Scientist: The target is the addiction module toxin RelE from Flavobacteriales: MVKIIWSSKAVSDKKSIFEYWTSRNKSPSYSIKLNQLFELKLQQISDNPFSGITTEMENIRAILVEDYYLYYSLNADQIRILRIWDARQNSEIFEP

The starting antibody Fv is: VH: EVKLHQSGAELVNPGASVKISCKAPGYSLTDSPVEWVKQRPGHGLEWIGEIHPTLDETNYNEKFKDKATFTADTSSNTAYMQLSSLTSDDSAVYYCAKKMLFYWGQGTTVTVSS VL: DIELTQSPSSMYASLGERVTITCKASQDIKKHLNWFQQKPGKSPKTLIYHASNLKDGVPSRFSGSGSGQDYSLIISSLEFEDMGIYYCLQDYNVPLTFGGGTKLELK

Computed backbone of the complex, before any changes:
Amino acid sequence: MVKIIWSSKAVSDKKSIFEYWTSRNKSPSYSIKLNQLFELKLQQISDNPFSGITTEMENIRAILVEDYYLYYSLNADQIRILRIWDARQNSEIFEP
Amino acid sequence: EVKLHQSGAELVNPGASVKISCKAPGYSLTDSPVEWVKQRPGHGLEWIGEIHPTLDETNYNEKFKDKATFTADTSSNTAYMQLSSLTSDDSAVYYCAKKMLFYWGQGTTVTVSS
Amino acid sequence: DIELTQSPSSMYASLGERVTITCKASQDIKKHLNWFQQKPGKSPKTLIYHASNLKDGVPSRFSGSGSGQDYSLIISSLEFEDMGIYYCLQDYNVPLTFGGGTKLELK
């Protein structure tokens, strides 16, 4: 199976998103669910690395999880998670 | 752009209920939170609450928790808000919205007869 | 609940004029402040999110600024189509709350 590697920026992005939703909702429920959805999507990418939407950079793809795009690169036997990004600004890139 | 489509205007008697639908053809409505907003003349915009369809969980503004009920149907890609025990104070335009209020429905006018 | 106080509640401005609308929050909302425009008979339309980010397709004459409790929407050179009602919204904590609105009218 392809290895999943998290960049430090992507880890920080995820932490910030979970902190926001926990504080906003006064509850960890949505942050916990988002984490489950991210992990599920990562498993799907591991099984099918080309399932993400192409970006302007050939080695970088994006996959939608709720209101967020998960950006990843493909290198040999590794998938590197680069960023988790708010989907609101880049609607054209995120066309299904 | 994503376009949200709401059900049509309602004219109803006091004490009745109405159910407003919200669809986004070409975009999954039920994969992320759906917001509901009320607008009355002279009262501006009020957040009623939201449903997180993937959790089947809701956040209601306390003001509306005994008035509004949110549901979502993933098979039909449709979110719903039911308003119960209608009074004249419930006469308003009701909006659904997605992406943290980035995309709005056209609004549904509810008129409660006197 | 977080209160948002918009100022002014209404104003008149001339074409080409710089317009500033303010929104003051009752507590620090850490830039979780959004701006909307609503024209008569239409749904609200997002202009600015996260205090200063311009939504795609919104004219560049619109900008937002601020942090903490104090936020502003600026129209650098007013155009006729900018008439309408402007609302701020905080999405820092539930319940989400709107400002009271600012009606912008042509002088």
């Amino acid at each position: 199976m392809v290895k999943i590697i998290w960049s430090s920026k992507a880890v920080s992005d995820k932490k910030s998103i979970f902190e926001y939703w926990t504080s906003r909702n006064k509850s960890p429920s949505y942050s916990i669910k988002l984490n489950q959805l991210f992990e599920l999507k990562l498993q799907q990418i591991s099984d099918n690395p080309f399932s993400g939407i192409t970006t302007e950079m050939e080695n970088i793809r994006a996959i939608l999880v709720e209101d967020y795009y998960l950006y990843y690169s493909l290198n040999a036997d590794q998938i590197r998670i680069l960023r988790i990004w708010d989907a609101r600004q880049n609607s054209e890139i995120f066309e299904p | 752009e994503v376009k949200l489509h709401q059900s049509g205007a309602e004219l109803v008697n006091p004490g009745a209920s109405v159910k407003i639908s919200c669809k986004a053809p070409g975009y999954s409505l039920t994969d992320s939170p759906v917001e509901w907003v009320k607008q009355r003349p002279g009262h501006g915009l009020e957040w009623i609450g939201e449903i997180h369809p993937t959790l089947d969980e809701t956040n209601y503004n306390e003001k509306f928790k005994d008035k509004a009920t949110f549901t979502a149907d993933t098979s039909s890609n449709t979110a719903y808000m039911q308003l119960s025990s209608l009074t004249s104070d419930d006469s308003a335009v009701y909006y659904c919205a997605k992406k943290m209020l980035f995309y709005w429905g056209q609004g549904t006018t509810v008129t409660v007869s006197s | 609940d977080i209160e948002l106080t918009q100022s002014p509640s209404s104003m008149y401005a001339s074409l080409g004029e710089r317009v500033t609308i303010t929104c003051k929050a009752s507590q620090d909302i850490k830039k979780h402040l959004n701006w909307f425009q609503q024209k008569p008979g239409k749904s609200p339309k997002t202009l600015i999110y996260h205090a200063s980010n311009l939504k795609d397709g919104v004219p560049s004459r619109f900008s937002g600024s601020g942090s903490g409790q104090d936020y502003s929407l600026i129209i650098s050179s007013l155009e006729f189509e900018d008439m309408g009602i402007y609302y701020c919204l905080q999405d820092y904590n539930v319940p989400l709350t709107f400002g009271g609105g600012t009606k912008l009218e042509l002088k």

All structures and binding outcomes here are computed predictions, with no assay behind them.

Take L:V94Y, numbering sequentially along each chain, with H: for heavy, L: for light and no prefix for the target. In CDR-L3, L:V94 rests against R24 and N25, and its backbone hydrogen-bonds to R24 and K26. Would tyrosine change binding?

Colleague: Yes, predicted binding is far weaker, and the design has no reliable docked arrangement from which to read contacts. A large, rigid ring may not fit where the backbones come so close. The starting design remains our template, the best so far.

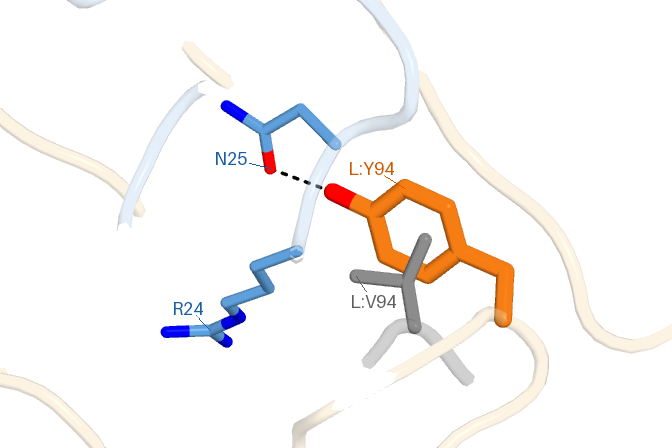
L:V94Y near R24 and N25, with the old side chain gray, the new one orange and target residues blue. Here and below, any dashes link polar atoms that lie close in one sampled model; the text counts only contacts that most of the models share.

Scientist: L:H32, in CDR-L1, lies against Y20. Does L:H32R bind less or more avidly than the template?

Colleague: About equally, by prediction. Arginine still leans on Y20, so either side chain seems able to cover that ring. Elsewhere, H:E57 gains a salt bridge with K33 while H:E35 loses one with R24. We keep histidine.

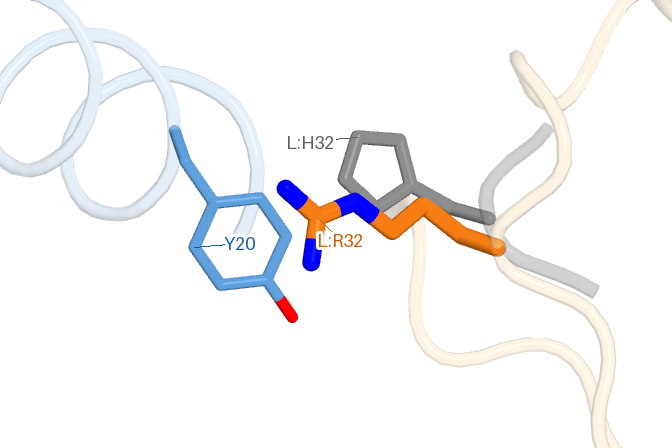
L:H32R beside Y20.

Scientist: H:M100, in CDR-H3, touches W21 and R88. Is binding worse or better with H:M100R?

Colleague: Better, the prediction says. Arginine keeps both contacts and forms salt bridges with D67 and D86. H:K99 loses its own bridge to D67, while H:E57 picks up contacts with S29 and K33. Reaching the two aspartates plausibly outweighs sitting near the positive R88, though the other shifts could contribute. This design becomes the template.

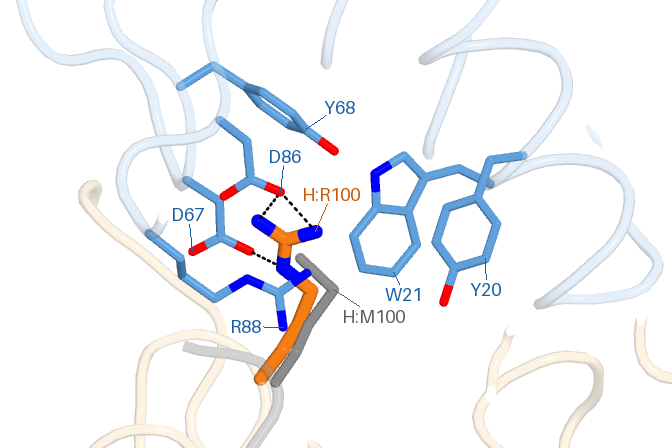
H:M100R among Y20, W21, D67, Y68, D86 and R88.

Scientist: I'm thinking about L:Y49F. This framework tyrosine lies against R88 and Q89 and hydrogen-bonds to the R88 backbone. Worth it?

Colleague: Not for binding, as no real change is expected. Phenylalanine keeps both contacts but lacks the hydroxyl for the hydrogen bond, and H:K99 regains its bridge to D67. That hydrogen bond appears dispensable. Tyrosine stays.

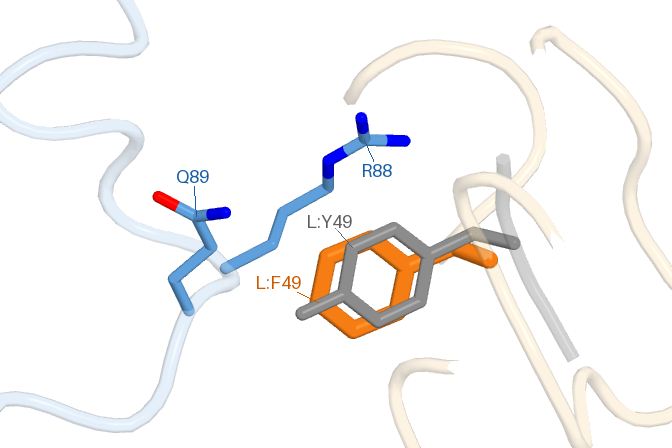
L:Y49F next to R88 and Q89.

Scientist: In CDR-H1, H:P33 only grazes D67 in this template. Would H:P33W make the antibody bind any differently?

Colleague: Yes, it is predicted to bind more strongly. Tryptophan settles against W21 and Y30, two aromatic residues in helices, and probably covers hydrophobic surface that proline is too small to fill. Around it, H:H52 meets E66, H:K99 bridges to D67 again and L:D56 hydrogen-bonds to N90, while H:R100 packs less against D67 and R88. We carry H:P33W forward alongside H:M100R.

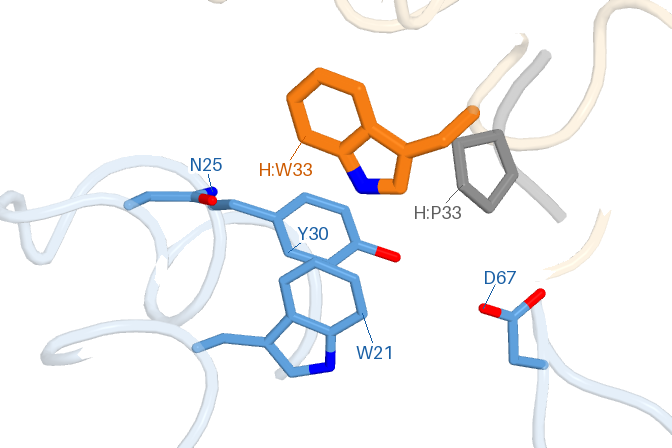
H:P33W with W21, N25, Y30 and D67.

Scientist: H:R100 now touches W21 and bridges to D67 and D86, with R88 close by. How avidly does H:R100V bind compared with the template?

Colleague: About as avidly, in the model. Valine only brushes R24 and R88. Both salt bridges go, as does the one between H:E35 and R24, and the contacts don't explain why that costs so little. Perhaps removing repulsion from R88 compensates, or H:W33 makes this position matter less. Arginine stays, but we can't call its bridges essential.

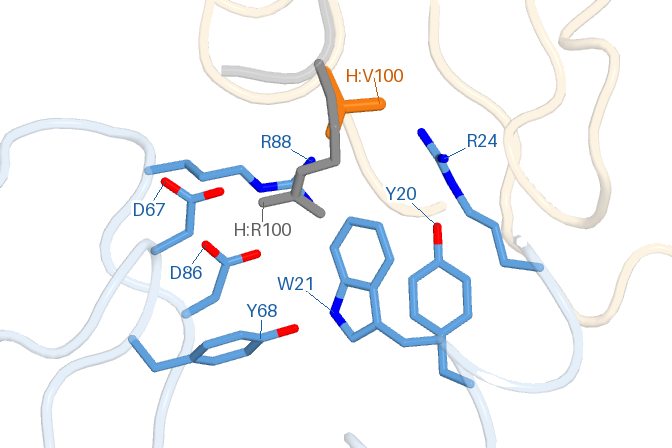
H:R100V amid Y20, W21, R24, D67, Y68, D86 and R88.

Scientist: L:N93, in CDR-L3, hydrogen-bonds to the side chain and backbone of S23 and touches K26. Is L:N93K worse or better?

Colleague: Neither; predicted binding is essentially unchanged. Lysine makes only glancing contact with S23, R24 and K26, and the hydrogen bond from L:D91 to Y20 also goes. Such polar bonds may add little because water can replace them. The template keeps asparagine.

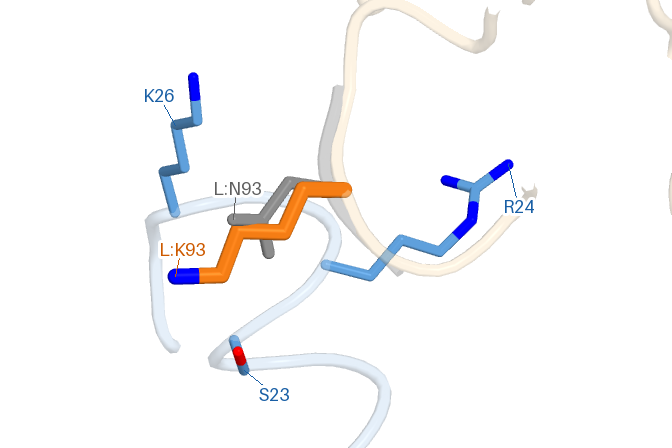
L:N93K near S23, R24 and K26.

Scientist: What about H:K99I in CDR-H3? The lysine bridges to D67, hydrogen-bonds to the E66 backbone and touches R88. Is it worth making?

Colleague: Not for binding, which is expected to hold level. Isoleucine gives up the polar bonds but sits against D67 and R88, and H:R100 also packs against D67 again. Nonpolar contact may make up for the lost charge pair. We leave lysine in place.

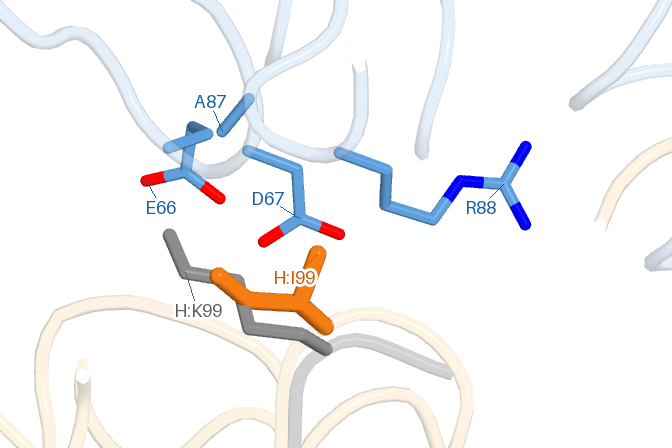
H:K99I with E66, D67, A87 and R88.

Scientist: In the current template, L:Y49 rests on R88 and Q89 and hydrogen-bonds to both backbones. Would L:Y49H alter binding?

Colleague: No, the prediction is essentially the same. Histidine's smaller ring still touches both residues, without the hydrogen bonds. As with phenylalanine, those bonds seem to count for little. The template is unchanged.

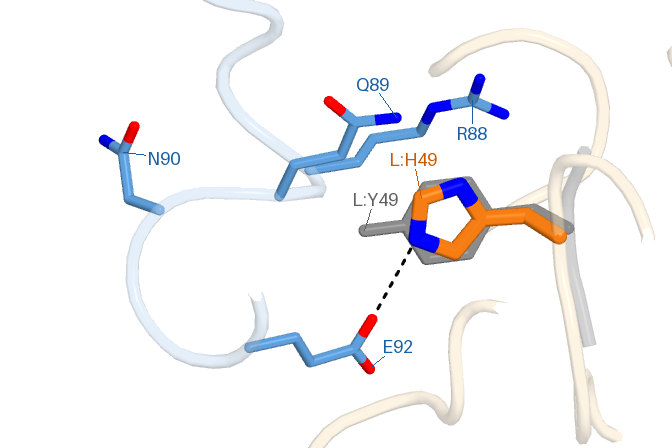
L:Y49H alongside R88, Q89, N90 and E92.

Scientist: L:V94 now lies along R24, N25 and K26, with its backbone bonded to R24 and K26. Is L:V94Q less or more avid?

Colleague: Equally avid, as modelled. Glutamine preserves the backbone bonds, touches N25 and adds a hydrogen bond to its backbone, though H:N59 loses its bond to N25. Unlike tyrosine, a slender, flexible side chain can apparently fit without disturbing the backbone pairing. We retain valine.

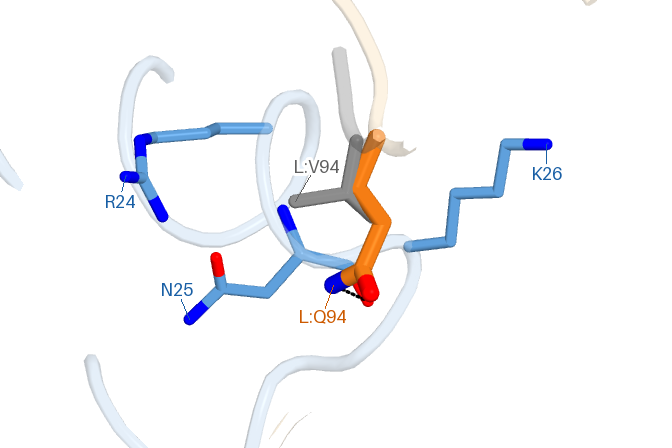
L:V94Q beside R24, N25 and K26.

Scientist: H:L55, in CDR-H2, contacts Y30, K33 and L37, and its backbone hydrogen-bonds to K33. Is binding worse or better with H:L55Y?

Colleague: It is computed to be about the same. Tyrosine keeps Y30 and K33 but loses L37 and the hydrogen bond, and several contacts shift around R88 and Q89. The larger ring seems to fit this helical surface no better than leucine, which stays.

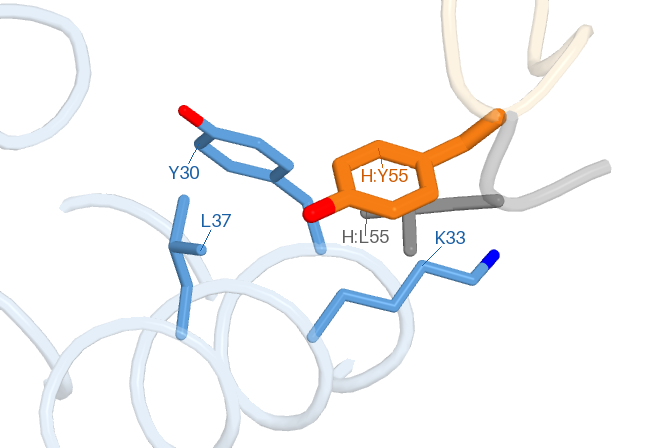
H:L55Y with Y30, K33 and L37.

Scientist: Consider L:Y49Q, replacing the ring that rests on R88 and Q89 and bonds to their backbones. Worth doing?

Colleague: No shift in binding is predicted, so not on that account. Glutamine touches only R88, while H:K99 gains a backbone hydrogen bond to R88 and H:R100 packs against it. Other residues may take up the slack, making a ring unnecessary. The mutation isn't adopted.

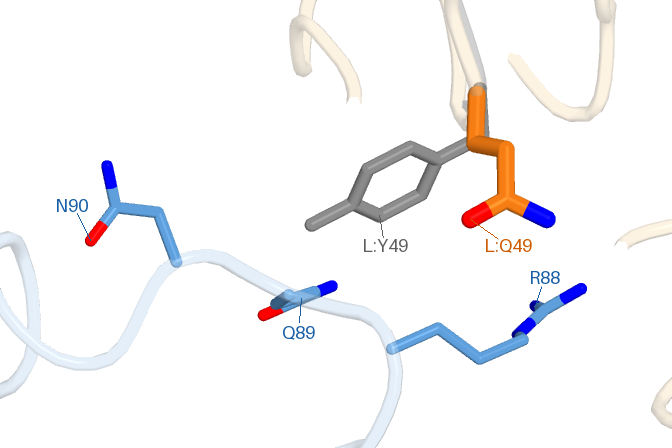
L:Y49Q near R88, Q89 and N90.

Scientist: H:S32, in CDR-H1, now only skims E66 and D67. Would H:S32T make a difference to binding?

Colleague: Essentially none is predicted. Threonine just brushes E66, so its extra methyl presumably finds little to cover. Elsewhere, H:E57 replaces H:H52 against Y30, and L:Y49 loses hold of R88. Serine remains.

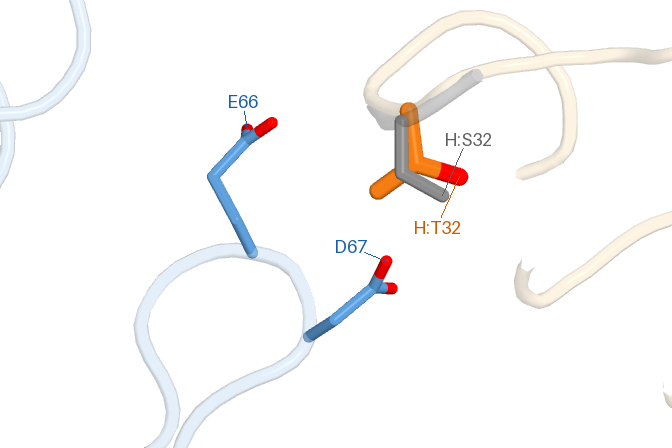
H:S32T next to E66 and D67.

Scientist: And L:Y49S, putting a small side chain where tyrosine packs and hydrogen-bonds with R88 and Q89? Less avid or more?

Colleague: Predicted avidity is about equal. Serine hardly reaches R88, which forms a salt bridge with L:D91 instead. That may compensate, although with four different replacements tolerated, the simpler inference is that this position contributes little. We stay with tyrosine.

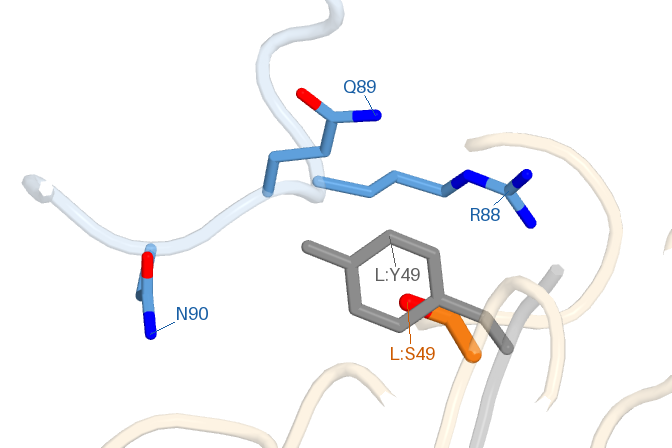
L:Y49S with R88, Q89 and N90.

Scientist: H:D31, in CDR-H1, makes only faint contact with E66. Is H:D31F worse or better for binding?

Colleague: Neither, according to the prediction. Phenylalanine is just as marginal against E66, and H:K99 loses its bridge to D67. An aromatic ring probably offers little without a surface in reach. The template keeps aspartate.

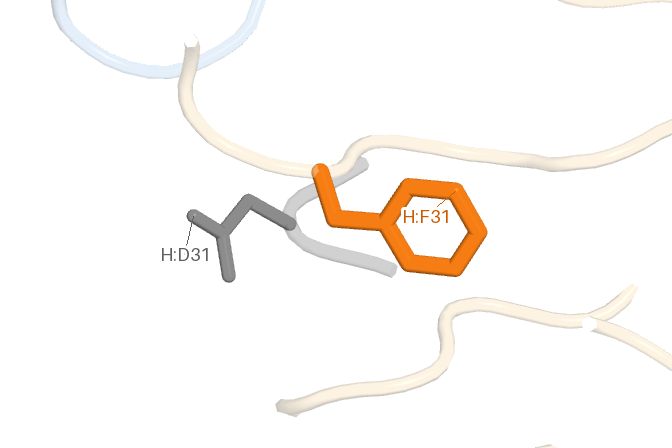
H:D31F, with no target residue close enough to be drawn.

Scientist: Which design comes out best overall?

Colleague: The one carrying H:M100R and H:P33W. Its interface is modelled with confidence, and it is predicted to bind far better than the start. Its sequence is: VH: EVKLHQSGAELVNPGASVKISCKAPGYSLTDSWVEWVKQRPGHGLEWIGEIHPTLDETNYNEKFKDKATFTADTSSNTAYMQLSSLTSDDSAVYYCAKKRLFYWGQGTTVTVSS VL: DIELTQSPSSMYASLGERVTITCKASQDIKKHLNWFQQKPGKSPKTLIYHASNLKDGVPSRFSGSGSGQDYSLIISSLEFEDMGIYYCLQDYNVPLTFGGGTKLELK

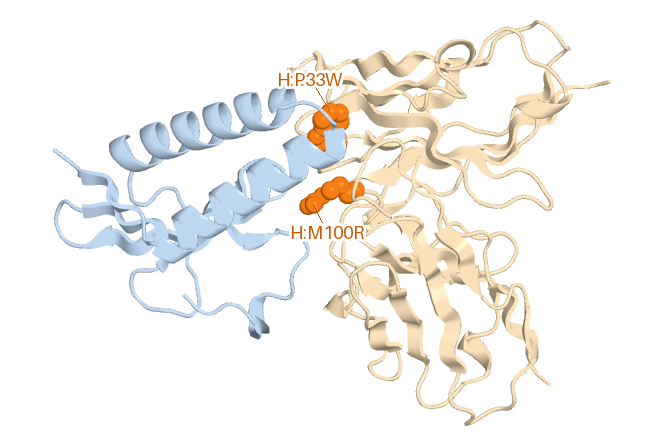
The whole final complex, with the target pale blue, the binder pale orange and the side chains that differ from the start as orange spheres.

Scientist: So what does this target want from a binder?

Colleague: The predictions favor a large aromatic at H:33, covering W21 and Y30. They favor arginine over methionine at H:100, within reach of D67 and D86, although valine does about as well once H:W33 is present. At L:94, they favor valine or glutamine, which preserve the backbone bonds to R24 and K26. Tyrosine there is the mutation to avoid.

In the final model, acidic H:E35 and H:E50 pair with R24, H:E57 pairs with K33, and H:F102 lies against R88, but no mutation tests those positions directly. Predicted binding is indifferent to the replacements tried at H:31, H:32, H:55, H:99, L:32, L:49 and L:93. Many individual hydrogen bonds and salt bridges seem expendable, so the predictions favor covering the target's aromatic patch and keeping CDR-L3's close fit over adding bulk at the rim.